Variants of a minibinder against an AsnC family transcriptional regulator

The target is an AsnC family transcriptional regulator from Pseudomonadota.

Target sequence: MKKIVKLDELDRRIVSELQQDGGLSNAELAERVGSTGPSCWRRVRQLEETGVLRATVRLADPRLLGHGVNVLCNVRLRNHDPETSRRFIDFIDSEARIMECYSMSGEWDYLMRVVASDVADYEDFLLHRLLTHPVVANAASHFALSIAKYKTALPIFTEH

Starting binder sequence: SLFDLEIKDIGKGEDDILSKEDKKEITEKVKKILEEAKTFSELVRRVMEVLLSFGGFTFEFDNDKGEMKFVVDGELEFVFKEKKNGSLDELIKQ

Predicted complex (target, then binder):
Amino acid sequence: MKKIVKLDELDRRIVSELQQDGGLSNAELAERVGSTGPSCWRRVRQLEETGVLRATVRLADPRLLGHGVNVLCNVRLRNHDPETSRRFIDFIDSEARIMECYSMSGEWDYLMRVVASDVADYEDFLLHRLLTHPVVANAASHFALSIAKYKTALPIFTEH
Amino acid sequence: SLFDLEIKDIGKGEDDILSKEDKKEITEKVKKILEEAKTFSELVRRVMEVLLSFGGFTFEFDNDKGEMKFVVDGELEFVFKEKKNGSLDELIKQ
Repeated sequence: MKKIVKLDELDRRIVSELQQDGGLSNAELAERVGSTGPSCWRRVRQLEETGVLRATVRLADPRLLGHGVNVLCNVRLRNHDPETSRRFIDFIDSEARIMECYSMSGEWDYLMRVVASDVADYEDFLLHRLLTHPVVANAASHFALSIAKYKTALPIFTEH
Repeated sequence: SLFDLEIKDIGKGEDDILSKEDKKEITEKVKKILEEAKTFSELVRRVMEVLLSFGGFTFEFDNDKGEMKFVVDGELEFVFKEKKNGSLDELIKQ
């Protein structure tokens, strides 16, 4: 079981700033959080070692890369045998169009976010990849018409 | 055609997102697509394209019942029921 990491006030400010701009140098970070470059360097290293800070990546614009379709897809598997679940997870790992997949409470087993270039590309995924998979019994697709909010930064609460 | 089509207005009346004119237009386009489409994939793709032009929809595929269902804004339902005694897997593989 993972333990929640306790952060002091400076660590909280560091994590908050780096979630907004992971490209900050230690000097830039120090200026923003009211510390020194060496102090920020040590703290960032420690946060990385504990796993509080994960990989740094750049975000890309999906529209400019030609991902015009965004679908939330519920999936029901044929049964709940461990082998069935394992085979479905292997499928998820192999399919690049699946961006997220959540195990769900309730009547559906999984909720996935699927990206595609257009309706024809999504139809190909749905009919020729998902619904033909031996462990899949049912799927329900919900097209996202727009993205009202998309945020990667987790809230960091400052103690008084 | 490959399917029997059942159409239901499941809306709640005057508060519906879709107007009566919209529901009629969607219905006519879907019926035309069912008559014109030559493959299962063409049918599904063209229906999805029409429905997206009017708003949101859900698409559900039930292999056990041999049914696929589209619901537009929770107000207009199209149920395609397979005519042939074959699996939908066979239709998809065409």

All structures and binding outcomes described here are computed predictions, not measurements.

1. The binder replacements R45W, G55Y and I92Q give a variant inferior to the starting design by the score. In the starting binder, Arg45 rests against target Ala120, Gly55 grazes target Leu145, and Ile92 packs against target Leu127 and Thr132. The variant cannot be placed reliably on the target, so its contacts are unknown. Added bulk or the loss of a nonpolar side chain at 92 could be responsible. The starting design is kept.

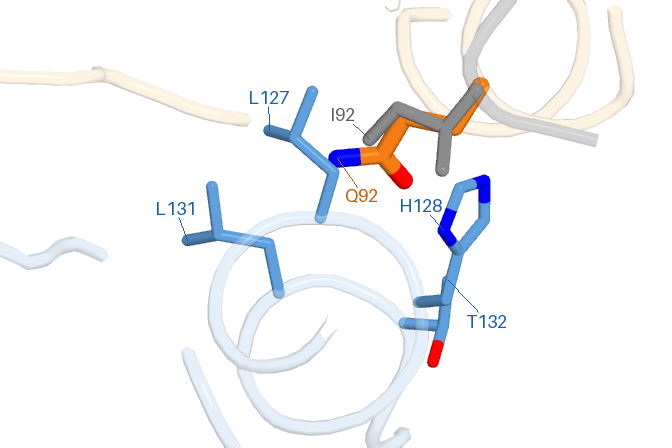
Binder replacement I92Q, with the old side chain in gray, the new one in orange, and target Leu127, His128, Leu131 and Thr132 in blue. The close-ups each come from a single predicted structure, whose polar contacts are dashed; the text counts only contacts that most of the models share.

2. With R45E and M48E, both in the binder's second helix, predicted binding is far weaker, and neither is kept. The original Met48 lies against target Val119 and Phe143, and Arg45 against target Ala120. No dependable model of the new complex emerges, but a charged glutamate is plausibly a poor substitute for methionine on such a nonpolar surface.

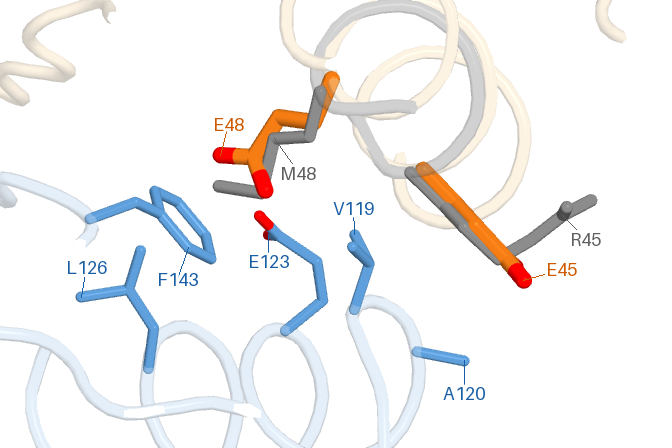
Replacements M48E and R45E, with target Val119, Ala120, Glu123, Leu126 and Phe143.

3. The variant carrying F59I and N63K is far superior by the score and becomes the best design so far. In the binder's second strand, Ile59 keeps the backbone hydrogen bond to target Ser141 and packs against that residue, whereas phenylalanine met target Leu126. In the following loop, Asn63 only brushed the target. Lys63 hydrogen-bonds to the backbone of target Leu131, His133 and Val136, and pairs its own backbone with target Ala137. These bonds may outweigh the nearby positive charge of target Arg78, although neither replacement is tested alone.

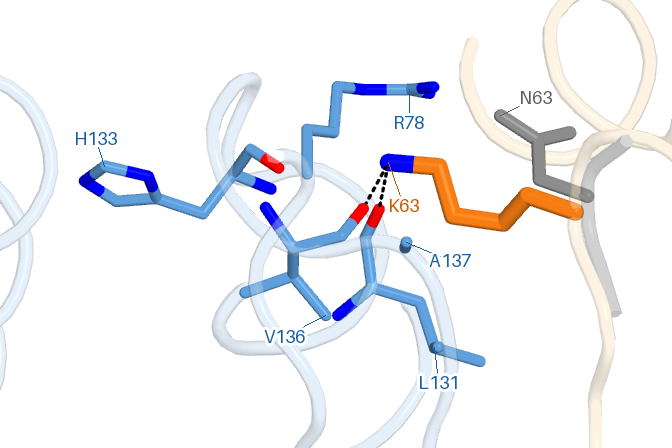
Replacement N63K, with target Arg78, Leu131, His133, Val136 and Ala137.

4. Combining R45A with E60K makes predicted binding weaker than that of the best design so far, and both are dropped. Ala45 loses the arginine's packing against target Ala120 and scarcely reaches target Glu123. In the second strand, Lys60 touches target Ala140, as glutamate did, and also target Trp108. Lost helix packing is a possible cause, but the charge reversal at 60 cannot be excluded.

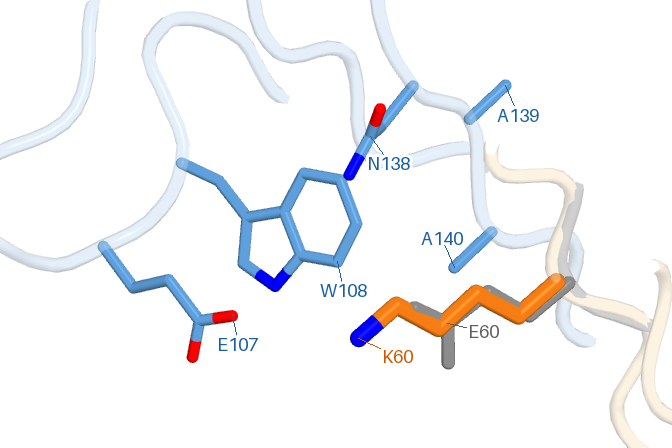
Replacement E60K, with target Glu107, Trp108, Asn138, Ala139 and Ala140.

5. The single replacement F57L gives stronger predicted binding and is carried forward. Both side chains pack against target Phe143, but Leu57 also forms a backbone hydrogen bond with it. Nearby, binder Thr58 gains a hydrogen bond to target His142, and binder Ile59 now meets target Phe143. The smaller, more flexible leucine probably lets the binder's strand settle closer to the target's.

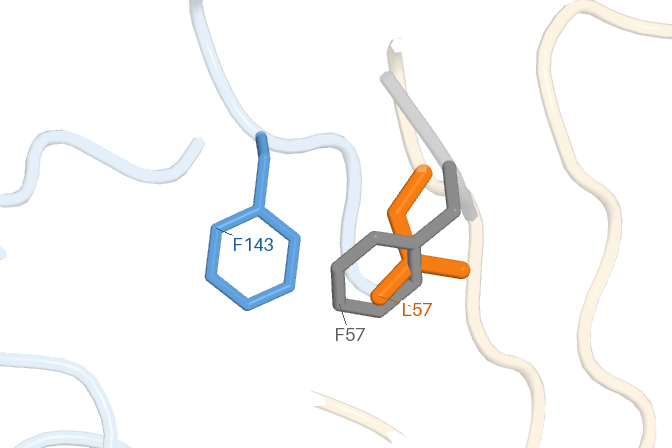
Replacement F57L, with target Phe143.

6. A variant with M48W and F61A is far inferior by the score and is set aside. Trp48 retains the methionine's contacts with target Val119 and Glu123 and adds target Tyr122, Leu126 and Phe143. In the second strand, Ala61 keeps the backbone bond to target Ala139 and the contact with target Leu131, but loses the phenylalanine's reach to target Leu126 and Leu127. Alanine may leave a hollow, or tryptophan may crowd the interface despite its wider contacts.

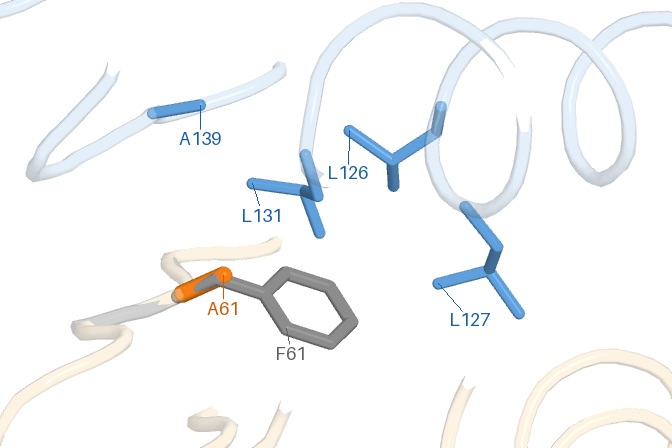
Replacement F61A, with target Leu126, Leu127, Leu131 and Ala139.

7. E60M leaves predicted binding essentially unchanged, so Glu60 stays. The glutamate lies against target Trp108 and Ala140, while methionine touches only Ala140, and binder Asp62 stops packing against target Asn138. Neither these contacts nor the negative charge at 60 appears to matter much.

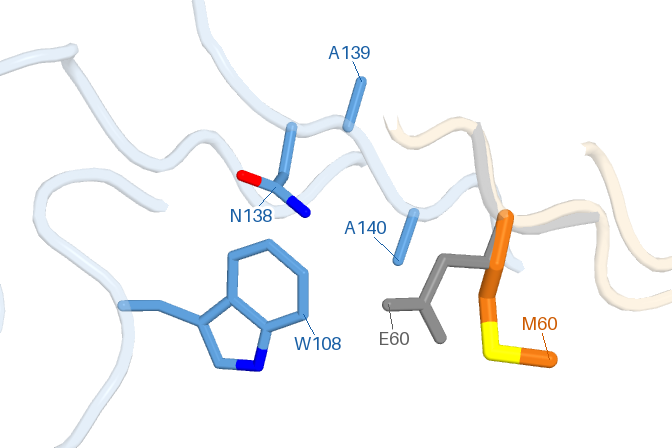
Replacement E60M, with target Trp108, Asn138, Ala139 and Ala140.

8. Together, F40V, I59V and F61I are superior by the score, and all three enter the best design so far. In the second helix, Val40 still touches target Leu127. Val59 and Ile61 preserve the backbone bonds to target Ser141 and Ala139, but position 59 gives up target Phe143, and position 61 gives up target Leu126 and Leu127 while holding Leu131. Binder Glu60 gains packing and a hydrogen bond with target Asn138. Valine and isoleucine branch at the beta carbon and favor strand geometry, which may compensate for the lost packing, though the individual effects are unresolved.

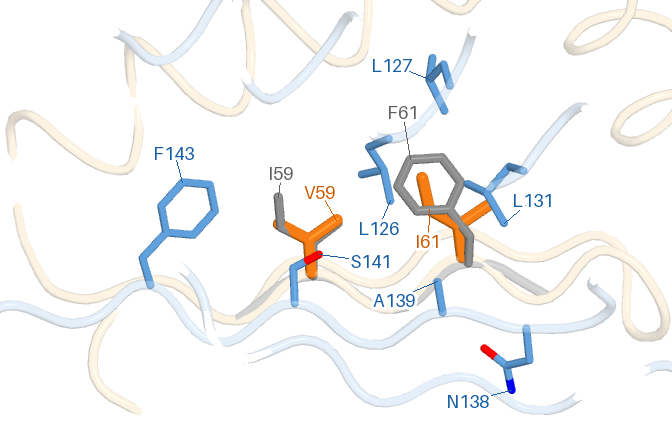
Replacements F61I and I59V, with target Leu126, Leu127, Leu131, Asn138, Ala139, Ser141 and Phe143.

9. The T58S variant is about level with the best design so far and is not adopted. Serine packs against target His142 just as threonine does, which suggests that the threonine's extra methyl group contributes little at this strand position.

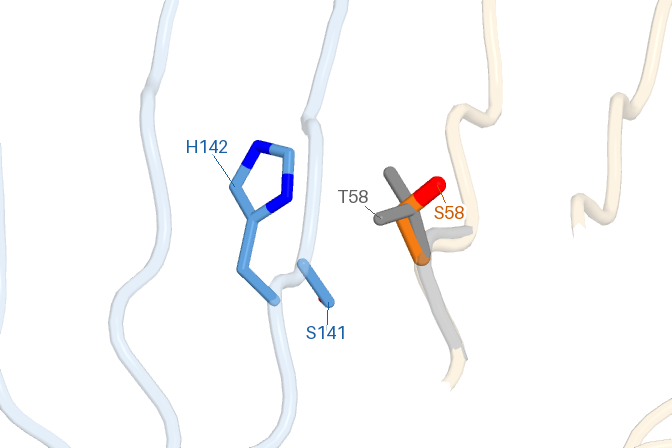
Replacement T58S, with target Ser141 and His142.

10. L52A, L57Y and I92V together make predicted binding weaker, and none is kept. In the second helix, Ala52 loses the leucine's contact with target Phe143 and only skims target Val119. Tyr57 still packs against Phe143 but lacks the backbone bond, as phenylalanine did. In the third helix, Val92 hardly reaches target Leu131 and Thr132, against which isoleucine packed. Each replacement removes an interaction, so all may share in the decline.

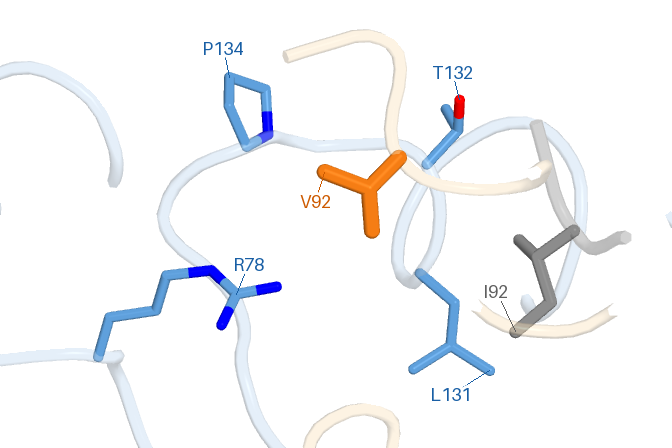
Replacement I92V, with the old binder overlaid on the new pose, beside target Arg78, Leu131, Thr132 and Pro134.

11. Introducing E60D, D62S and D64Y makes little difference by the score, and the best design so far stands. Asp60 keeps the contact with target Ala140 but loses target Asn138, to which Ser62 hydrogen-bonds as aspartate did. In the loop, Tyr64 trades a salt bridge with target Arg78 for packing against target Ala137 and a hydrogen bond to the backbone of target Pro134. Either the gains offset the losses or these positions are simply tolerant.

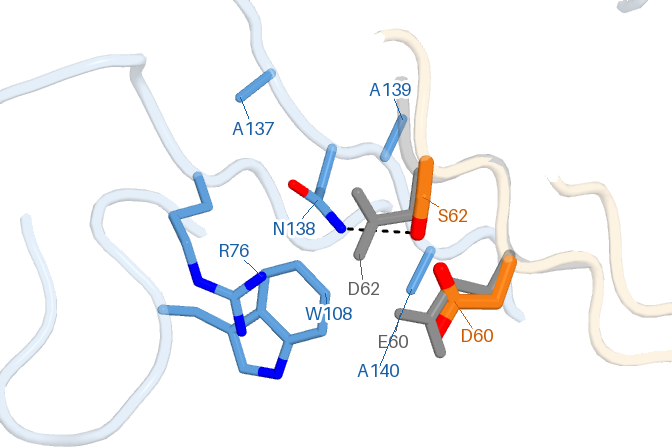
Replacements E60D and D62S, with target Arg76, Trp108, Ala137, Asn138, Ala139 and Ala140.

12. For the variant with M48E, E60Q and D64F, predicted binding is far weaker, and it is discarded. Glu48 sits against target Val119 and Phe143 but loses the methionine's contact with target Glu123. Gln60 lets go of target Asn138, and Phe64 exchanges the salt bridge for packing against target Arg78 and Ala137. Because 60 and 64 tolerate other replacements, suspicion falls on Glu48, which puts a negative charge on a nonpolar patch near an acidic residue. Variant 2 agrees with this reading, though neither variant isolates M48E.

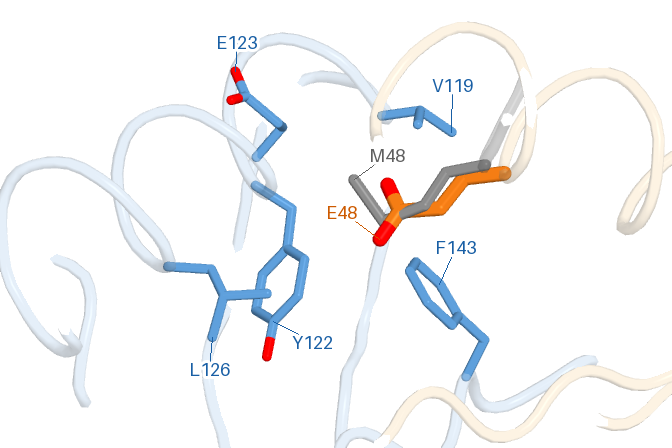
Replacement M48E, with target Val119, Tyr122, Glu123, Leu126 and Phe143.

13. D89N, in the binder's third helix, is roughly neutral by the score, and Asp89 remains. The aspartate forms a salt bridge with target Arg78, whereas asparagine makes no lasting contact with the target. The bridge seems to add little, as is common when water competes for both charges.

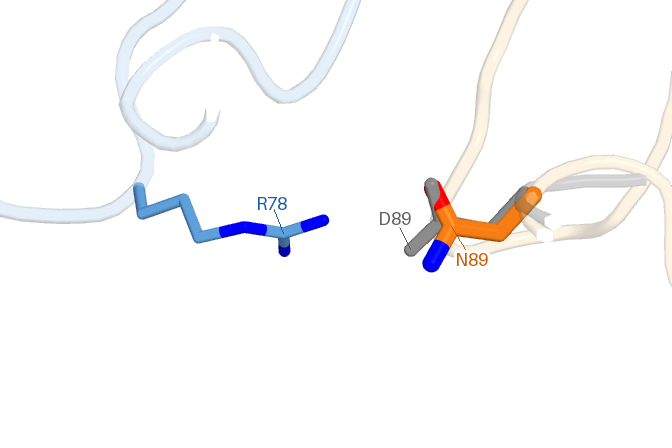
Replacement D89N, with target Arg78.

14. The replacements S41L, T58N and V59N yield a variant far inferior by the score, which is not carried forward. In the second helix, Leu41 swaps the serine's hydrogen bonds to target Glu123 and His128 for packing against target Leu127 and His128. Binder Val40, Arg45 and Met48 each lose a contact, hinting that the helix shifts. Asn58 adds a hydrogen bond to target His142, and Asn59 adds hydrogen bonding to target Ser141. Those gains may not repay a displaced helix or the loss of a nonpolar, strand-favoring residue at 59.

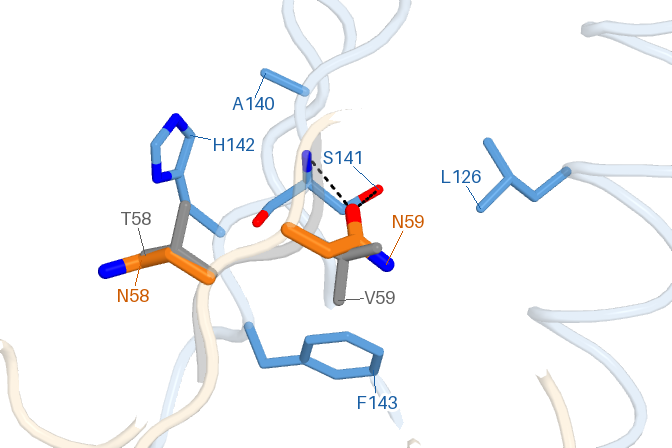
Replacements V59N and T58N, with target Leu126, Ala140, Ser141, His142 and Phe143.

15. With V40L, T58S and V71T, predicted binding stays about the same, and the best design so far is retained. Leu40 touches target Leu127 as valine does, and Ser58 meets target His142 through a hydrogen bond instead of packing. Position 71, in the binder's third strand, has no persistent target contact as either valine or threonine. Such modest changes at the interface fit the even result.

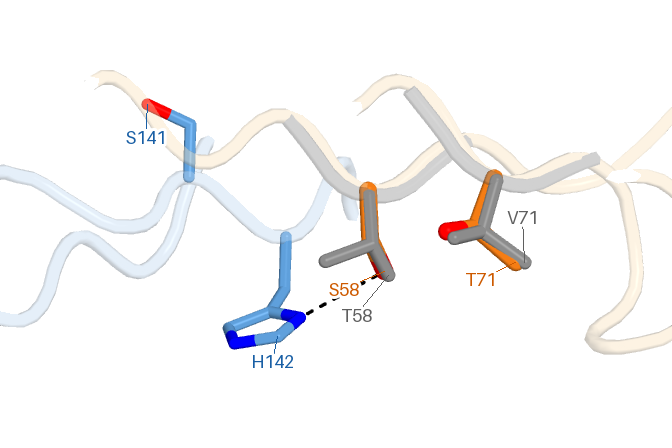
Replacements T58S and V71T, with target Ser141 and His142.

16. The combination of L57F, T58E and I61L is inferior by the score and is not kept. Phe57 packs against target Phe143 without the leucine's backbone bond, and binder Leu52 loses its contact with the same residue. Glu58 adds a hydrogen bond to target His142, while Leu61 reproduces the isoleucine's contacts with target Leu131 and Ala139. The reversal of variant 5 is the likeliest cause, although the other replacements may contribute.

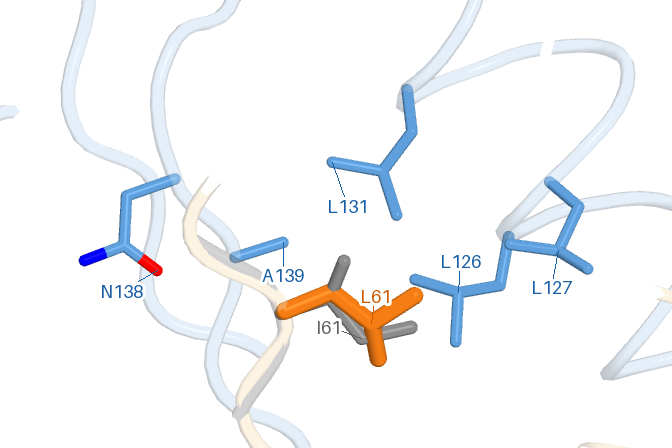
Replacement I61L, with target Leu126, Leu127, Leu131, Asn138 and Ala139.

The best design overall is variant 8, which differs from the start by F40V, F57L, F59V, F61I and N63K. Its predicted binding is far stronger than that of the starting design, and its interface is modelled with confidence.

Final binder sequence: SLFDLEIKDIGKGEDDILSKEDKKEITEKVKKILEEAKTVSELVRRVMEVLLSFGGLTVEIDKDKGEMKFVVDGELEFVFKEKKNGSLDELIKQ

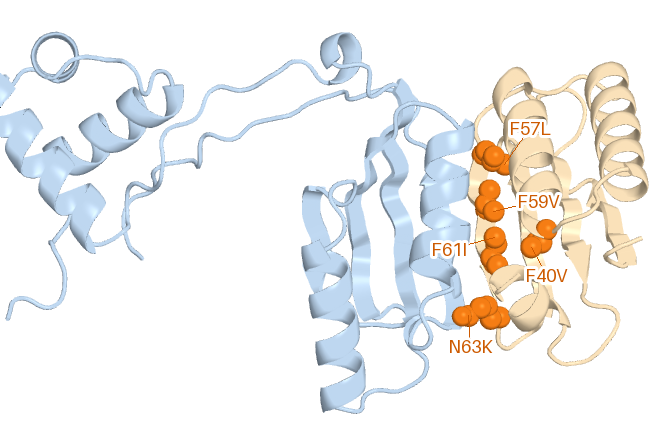
The whole final complex, with the target in pale blue, the binder in pale orange and the side chains that differ from the start as orange spheres.

Against this target, the predictions favor a binder strand and loop that pair with the backbone of target Ala137, Ala139, Ser141 and Phe143. At binder position 57 they prefer leucine to an aromatic residue, the only gain traced to a single replacement. Combined replacements point to valine or isoleucine at 59, isoleucine at 61 against target Leu131, and lysine at 63, where it reaches the backbone of target Leu131 and Val136.

The favored binder also covers the adjoining target surface with its helices. Met48 and Leu52 supply nonpolar side chains for the patch formed by target Val119 and Phe143, while Val44 and a valine or leucine at 40 meet target Leu127. The small, polar Ser41 bonds to target Glu123 and His128, Arg45 lies along target Ala120 and Glu123, and Ile92 covers target Leu131 and Thr132.

Binder positions 58, 60, 62, 64 and 89 accept at least some replacements, and each salt bridge to target Arg78 appears dispensable on its own. The predictions argue most clearly against glutamate at 48 and an aromatic ring at 57. More tentatively, since these changes occur only in combination, they disfavor tryptophan at 48, alanine at 52 or 61, asparagine at 59, leucine at 41, a smaller or polar residue at 92, and the loss of Arg45.